# Fitting an antibody to a Rhodopirellula europaea cytoskeleton assembly control protein

Target sequence, possibly a single domain: MTEKKVAKSVDVLDSTKTRTWIDNTGNWGTDGRLVEVRENEIQILKTNGRTCTVPMERLSEADRAYVDSIRAQVSELLFAMASVD

Starting antibody Fv: VH: DVQLQESGPSLVKPSQTLSLTCSVTGDSITSQDWSWIRKFPGNRLEYMGYVLQLGATGYNPSLKSRISITRDTSKNQYYLDLNSVTTEDTATYYCANGQLTYWGQGTLVTVSA VL: DIVLTQSPATLSVTPGNSVSLSCRASQSVRGRLHWYQQKSHESPRLLIKFANQLESGIPSRFSGSGSGTDFTLSINSVETEDFGMYFCQQSFDENPTFGGGTKLEIK

Computed backbone of the complex, before any changes:
Amino acid sequence: MTEKKVAKSVDVLDSTKTRTWIDNTGNWGTDGRLVEVRENEIQILKTNGRTCTVPMERLSEADRAYVDSIRAQVSELLFAMASVD
Amino acid sequence: DVQLQESGPSLVKPSQTLSLTCSVTGDSITSQDWSWIRKFPGNRLEYMGYVLQLGATGYNPSLKSRISITRDTSKNQYYLDLNSVTTEDTATYYCANGQLTYWGQGTLVTVSA
Amino acid sequence: DIVLTQSPATLSVTPGNSVSLSCRASQSVRGRLHWYQQKSHESPRLLIKFANQLESGIPSRFSGSGSGTDFTLSINSVETEDFGMYFCQQSFDENPTFGGGTKLEIK
């Protein structure tokens, strides 16, 4: 990957908006923005300035769909930059 | 009805590992999330951590890397391991489901030389 | 961590009178605040979930109100079996926390 492609994918995760996260039981939640996506977990920067790590298994359907949309957006950028046009 | 029961030693020496078992009856351990909570002398409650239906875990940051929650689905049990205990870990330990609606009766663990 | 401050620490009441117990959160927990009762030598018992939803099997003399940072548990016409400890608990964070408790005792 080129430096330009990596810089653009970092910009997507740097520009995520604060949202309310609710787990798949409905009992637990927090306010924060998505700052990292890993294979089986995410990191959220909470509004109090601290980060937390949340297993993918804990995410509600809506929050999982949001994470997938961000992942897809990053992949779209990386694919577009790899094109030889 | 779901029932939970804690078992394990009532006395642990400092620097040892505190190991507790929660036996679950009335439901499969894979049908819910499960938790450990402790109550210190003086009535302070502390949430310790959880294990989810597919096995993912999460822990209270104050326990750092000292805590491990595991389970054995064939025995319908889940476990607490707390390493390097001190007298400050003296508490009544409870197992509970993830929503904290079903609780065990609690077991007092004293950490003393 | 979200700190829950309960007041008063101890509340003395004559059976038949009504009381209110306070729980104040250090930041908004929205409506994700729950109330437990714990009597001597018993485990905690859920009374109220999500600030104001009475748990099945709990007497209707118990009620909850509030949102954000300020929450109240009310007991209308206290009965002798109601004496014990009351804890609030928040589930608005991945690390849930409990209040320090209010002891309800006979006056």

The light chain meets a target loop and strand around Asn27–Asp31, while heavy-chain CDR-H2 meets Pro55 and the helical Glu57 and Arg58. Antibody residues carry H: or L:, target residues have no prefix, and numbering is sequential along each chain. Every structure and binding outcome here is a prediction, with no experiment behind it.

## Around Arg58 and the Asn27 loop

H:Tyr50 lies against Arg58 and hydrogen-bonds to it. Does H:Y50R make a better, worse or equivalent binder? A far worse one, by prediction. No reliable pose emerges, plausibly because an aromatic partner for Arg58 gives way to a like charge.

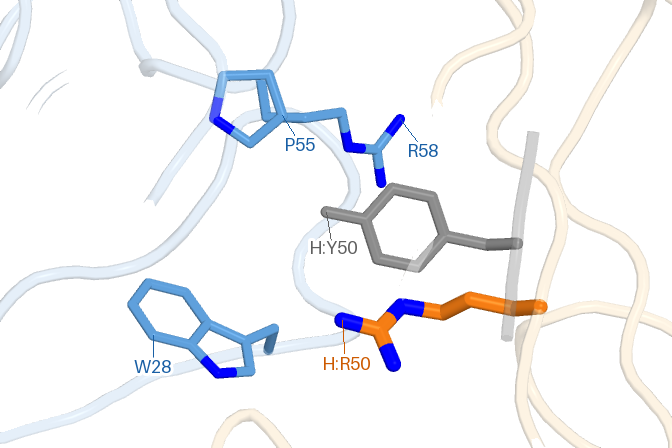
H:Y50R near Trp28, Pro55 and Arg58, with the old side chain gray, the new one orange and target residues blue. In every panel, a dashed line is a polar contact in that particular model; the discussion ignores those that don't recur across predictions.

L:Arg32 touches Ile22 and hydrogen-bonds to the Gly26 and Asn27 backbone; L:Asp93 pairs with Gly29's backbone and Lys46's charge. Should L:R32K with L:D93E go into affinity maturation? No, predicted binding falls. The pose is uncertain, but since both charges survive, side-chain shape or reach may matter.

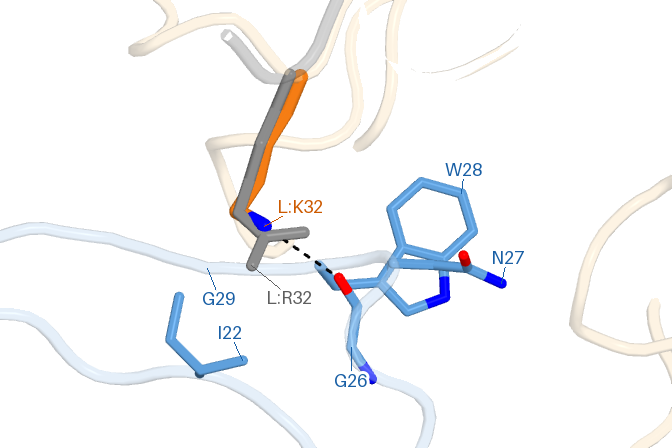
L:R32K beside Ile22 and Gly26–Gly29.

Another candidate pairs L:R32K with L:F50Y, whose original phenylalanine rests on Asn27. Does this weaken the interaction? Yes, greatly, in the model, and no dependable pose forms. Lysine is common to both losses, though never tested alone.

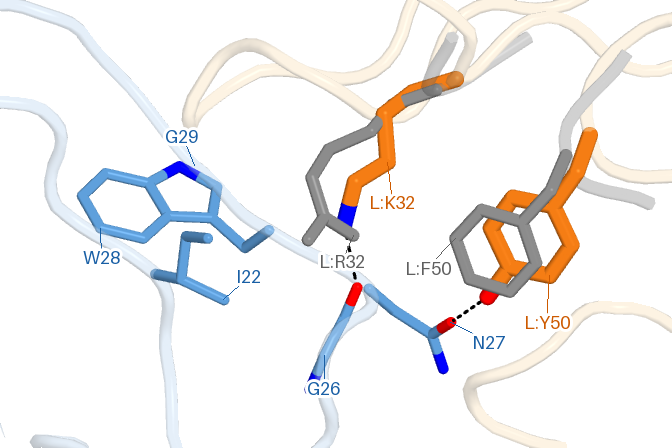
L:R32K with L:F50Y, near Ile22 and Gly26–Gly29.

H:Ala56 touches Pro55 and Glu57, with a backbone hydrogen bond to the latter; L:Pro96 sits against Trp28. If H:A56G and L:P96V were made, would binding suffer? Yes, it is expected to suffer badly. The pose is unresolved; both changes could loosen their loops.

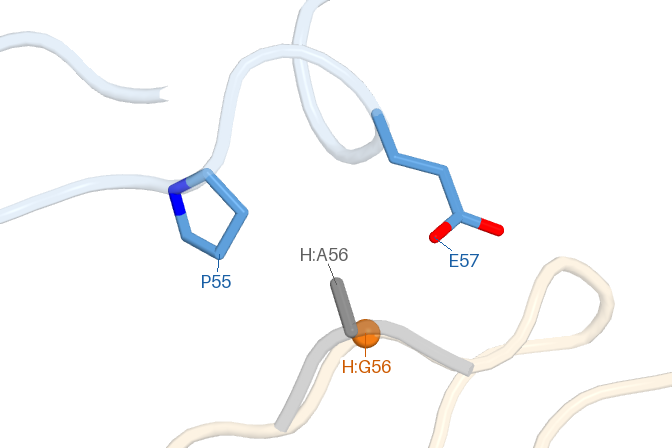
H:A56G overlaid on the earlier pose, by Pro55 and Glu57.

H:Y50D replaces Arg58's tyrosine partner, and H:G55R replaces a glycine that grazes Glu57. Is this candidate stronger or weaker than the running best? Far weaker, as computed, with no trustworthy pose. Complementary charges may not make up for a lost ring or glycine's backbone freedom.

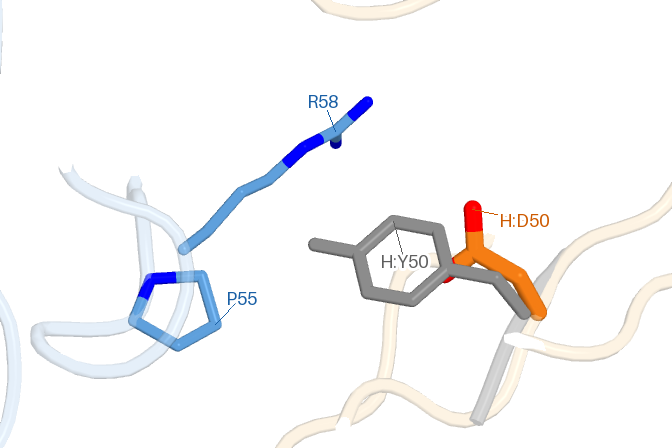
H:Y50D overlaid on the earlier pose, by Pro55 and Arg58.

## CDR-H2 and CDR-L3

H:Leu54 leans on Glu57 and bonds to it through its backbone. Is H:L54F better, worse or equivalent? Far worse, the prediction says, and the pose is unclear. A rigid, bulky ring may suit this acidic neighbor poorly.

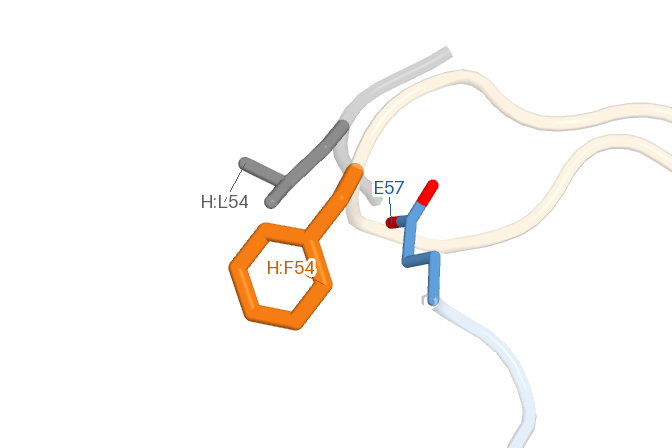
H:L54F overlaid on the earlier pose, by Glu57.

L:Phe92 covers Gly29, Thr30 and Asp31. Should L:F92Y go forward? It is optional: predicted binding hardly moves, and the running best stays. Tyrosine adds hydrogen bonds to Thr30 and Asp31, perhaps offset by L:Asp93 losing its backbone bond to Gly29.

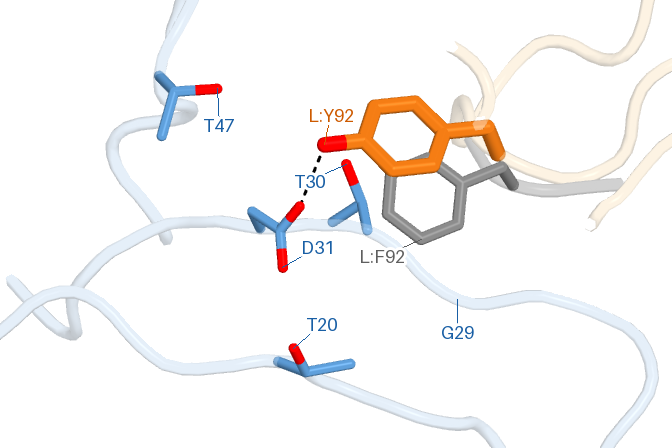
L:F92Y near Thr20, Gly29–Asp31 and Thr47.

H:Leu52 lies against Glu57 and Arg58, and L:Phe50 against Asn27. Does H:L52H with L:F50L weaken the interaction? Yes, sharply, in the calculation. No convincing pose remains; either the added polarity or the lost ring could spoil the packing.

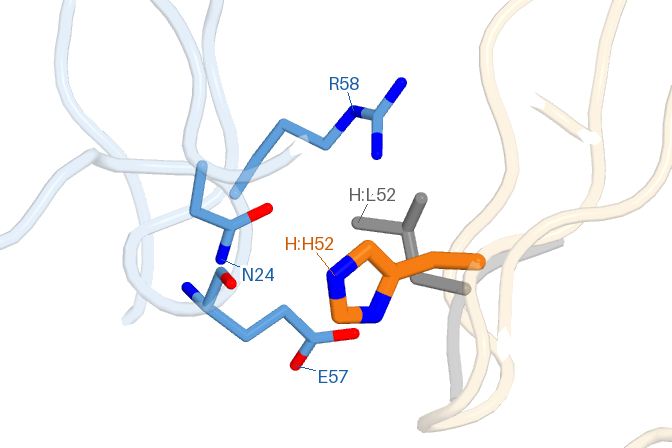
H:L52H near Asn24, Glu57 and Arg58.

H:Gln53 reaches Glu57 through a backbone hydrogen bond. If H:Q53K were made, would binding suffer? No, it is predicted to improve, and this becomes the running best. The backbone bond persists, L:Asp93 gains one to Trp28, and some Trp28 packing and the L:Glu94–Lys46 salt bridge disappear. Lysine forms no salt bridge, so general attraction to Glu57 is a possible explanation.

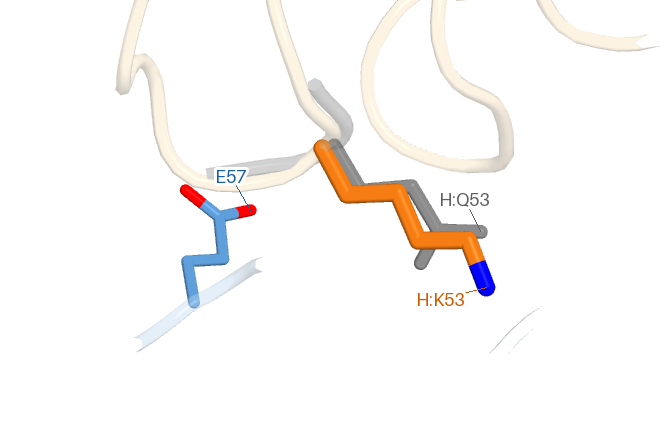
H:Q53K beside Glu57.

H:Asp33 sits near the like-charged Glu57, and L:Glu94 touches Cys52. Is H:D33H with L:E94D stronger or weaker than the running best? Weaker, according to the model. Histidine hydrogen-bonds to Asn24, aspartate bridges to Lys46 and Trp28 packing returns, while L:Asp93 loses its Trp28 bond. These mostly favorable contacts do not explain the drop.

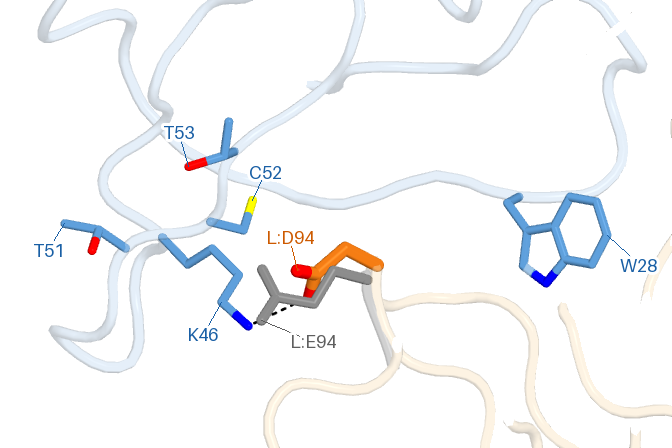
L:E94D near Trp28, Lys46 and Thr51–Thr53.

H:Leu54 still rests on Glu57, while H:Gly98 has no lasting target contact. Is H:L54K with H:G98T better, worse or equivalent? Better, by prediction, and both are carried forward. Lysine keeps leucine's contacts, threonine brushes Asn27, and light-chain contacts shift around Trp28–Thr30. A flexible cation may suit Glu57 where phenylalanine did not, though threonine could also be responsible.

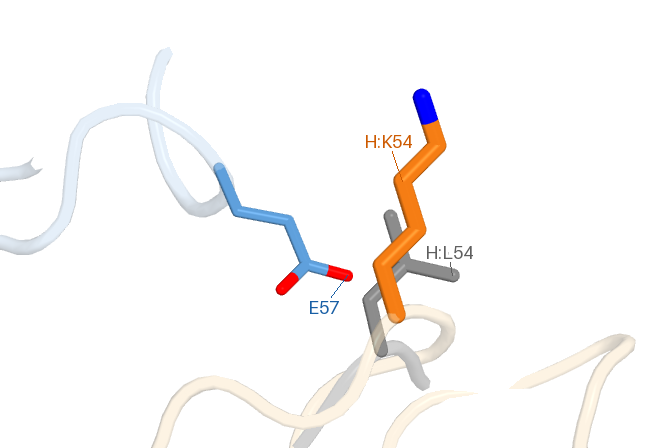
H:L54K beside Glu57.

## The light chain along Asn27–Asp31

L:Ser91 touches Asn27 and hydrogen-bonds to the Asn27 and Gly29 backbone. Should L:S91F go into affinity maturation? No, it seems to undermine modelled binding severely. The Asn27 bond vanishes, and L:Arg32 loses its packing on Trp28 and Gly29. This spot probably needs a small hydroxyl-bearing side chain.

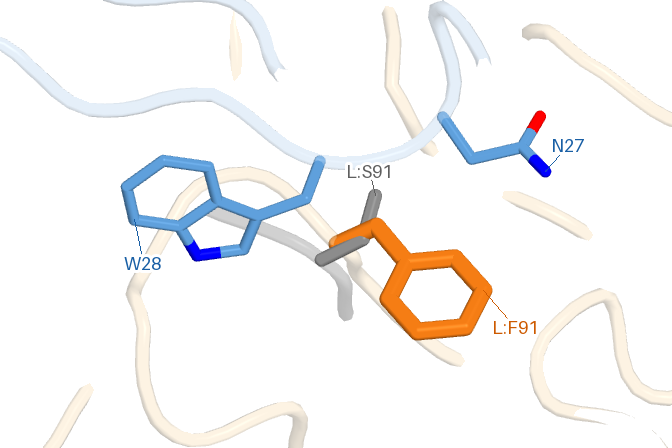
L:S91F beside Asn27 and Trp28.

L:Arg32 now lies on Trp28 and Gly29, still bonding to Gly26 and Asn27, and L:Ser91 holds its Asn27 and Gly29 bonds. Does L:R32F with L:S91T weaken the interaction? No, it is predicted to tighten, giving a new running best. Phenylalanine covers Ile22, Asn27 and Trp28; threonine keeps serine's bonds and touches Trp28; L:Asp93 regains its Gly29 backbone bond. Neither change is isolated, but position 32 may favor a flat group, which arginine and phenylalanine offer and lysine lacks.

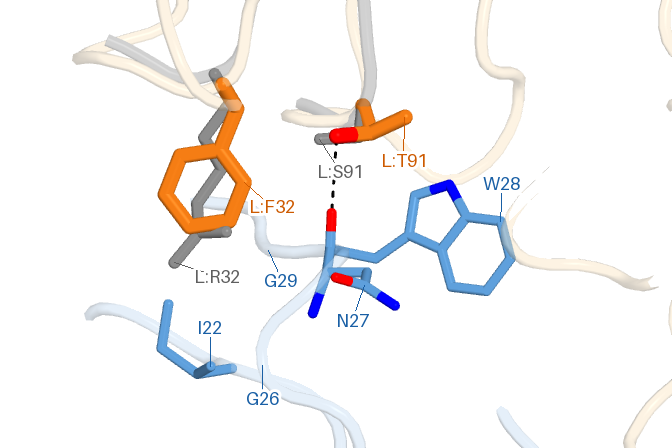
L:R32F with L:S91T, by Ile22 and Gly26–Gly29.

## The aromatic contacts and their neighbors

H:Tyr50 now touches Pro55 as well as Arg58, and L:Phe92 spans Thr20 and Gly29–Asp31. If H:Y50L and L:F92Y were made, would binding suffer? Yes, heavily, the model suggests, leaving no credible pose. L:F92Y was neutral earlier, so suspicion falls on the leucine.

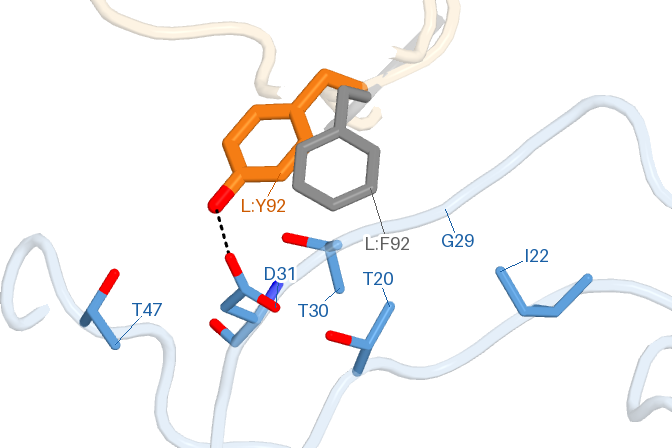
L:F92Y near Thr20, Ile22, Gly29–Asp31 and Thr47.

H:Y50L alone replaces that same tyrosine. Is it stronger or weaker than the running best? Far weaker, as predicted here. Leucine still touches Arg58 but loses the hydrogen bond and the Pro55 contact, implying that hydrophobic bulk cannot replace tyrosine's ring and hydroxyl.

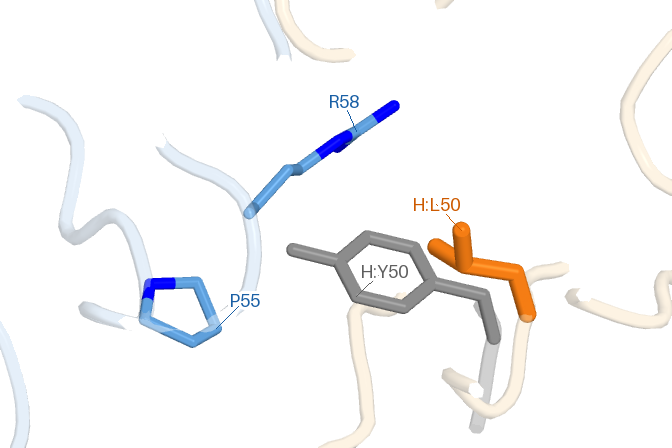
H:Y50L beside Pro55 and Arg58.

Next to L:Phe92 on the strand, L:Asp93 holds Gly29 and Lys46. Is L:F92L with L:D93G better, worse or equivalent? Far worse, by computation. Leucine reaches only Gly29 and Thr30, and glycine gives up both the backbone bond and the salt bridge. Either loss could outweigh the scattered new contacts elsewhere.

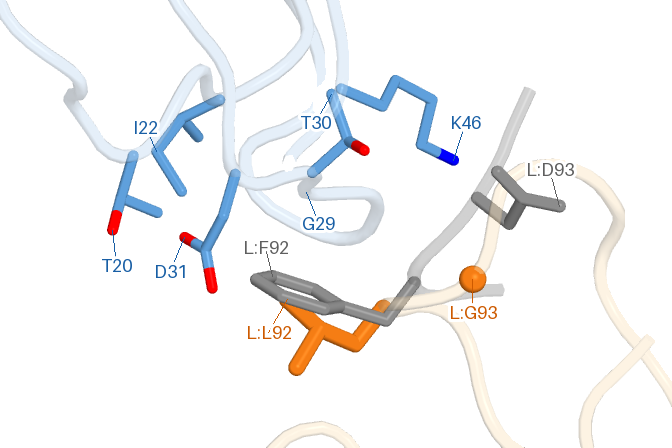
L:F92L with L:D93G, near Thr20, Ile22, Gly29–Asp31 and Lys46.

H:Leu52 touches Glu57 and Arg58, while H:Gln99 only skims Thr25 and Asn27. Should H:L52E with H:Q99T go forward? No, predicted binding drops steeply, with no settled pose. Glutamate might repel Glu57 and, like histidine, be too polar here, but neither was tested alone.

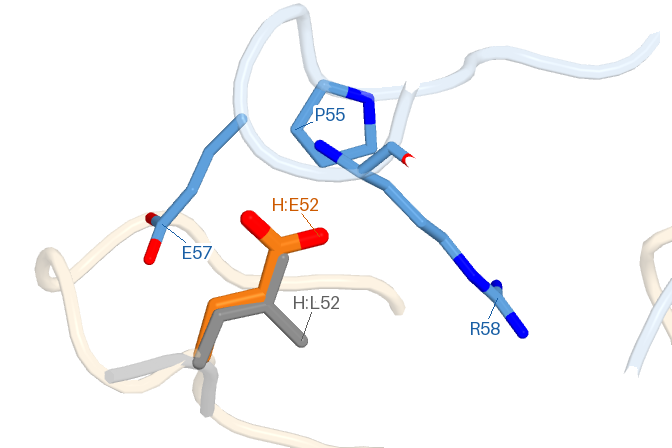
H:L52E overlaid on the earlier pose, by Pro55, Glu57 and Arg58.

L:Gln27 makes only glancing contact with Asn48. Does L:Q27K weaken the interaction? No, predicted binding is essentially unaffected, and the running best stays. Lysine hydrogen-bonds to Thr47, probably too exposed a contact to matter.

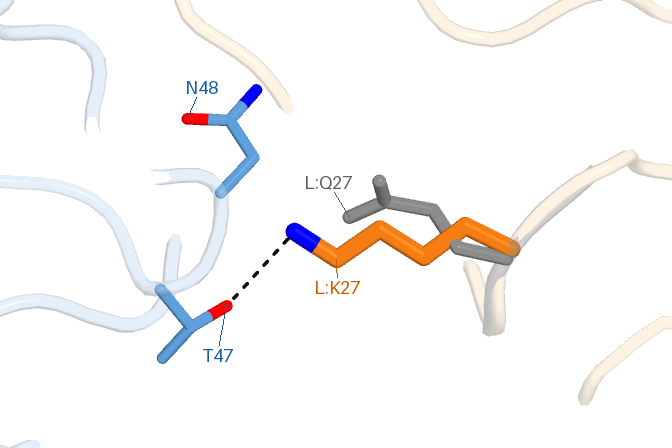
L:Q27K beside Thr47 and Asn48.

## What this target wants

The best design overall carries H:Q53K, H:L54K, H:G98T, L:R32F and L:S91T. It is predicted to bind far better than the start, with moderate confidence in its interface.

Its sequences are: VH: DVQLQESGPSLVKPSQTLSLTCSVTGDSITSQDWSWIRKFPGNRLEYMGYVLKKGATGYNPSLKSRISITRDTSKNQYYLDLNSVTTEDTATYYCANTQLTYWGQGTLVTVSA VL: DIVLTQSPATLSVTPGNSVSLSCRASQSVRGFLHWYQQKSHESPRLLIKFANQLESGIPSRFSGSGSGTDFTLSINSVETEDFGMYFCQQTFDENPTFGGGTKLEIK

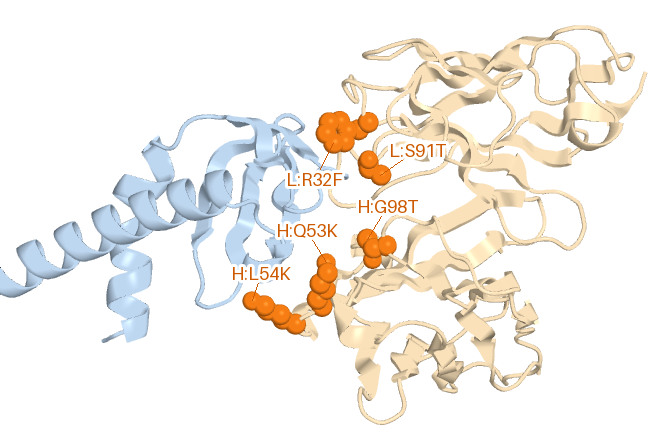
The final complex, with the target pale blue, the binder pale orange and side chains that differ from the start as orange spheres.

Around Pro55, Glu57 and Arg58, the predictions favor tyrosine at H:50 and lysine at H:53. Evidence from paired changes also supports leucine at H:52, lysine at H:54 and alanine at H:56.

Along the target's loop and strand, they favor a small hydroxyl-bearing residue at L:91 to bond with Asn27's backbone. Less certainly, they favor phenylalanine at L:32 and L:50, threonine at H:98 against Trp28, an aromatic ring at L:92 over Gly29–Asp31, and aspartate at L:93 facing Lys46. L:Arg30, paired with Asp31 in both the starting and final designs, remains untested.

The predictions argue against replacing H:Tyr50, putting phenylalanine at H:54 or L:91, and, more tentatively, using lysine at L:32 or polar residues at H:52. An extra hydrogen bond at L:27 or L:92 brings no clear predicted gain.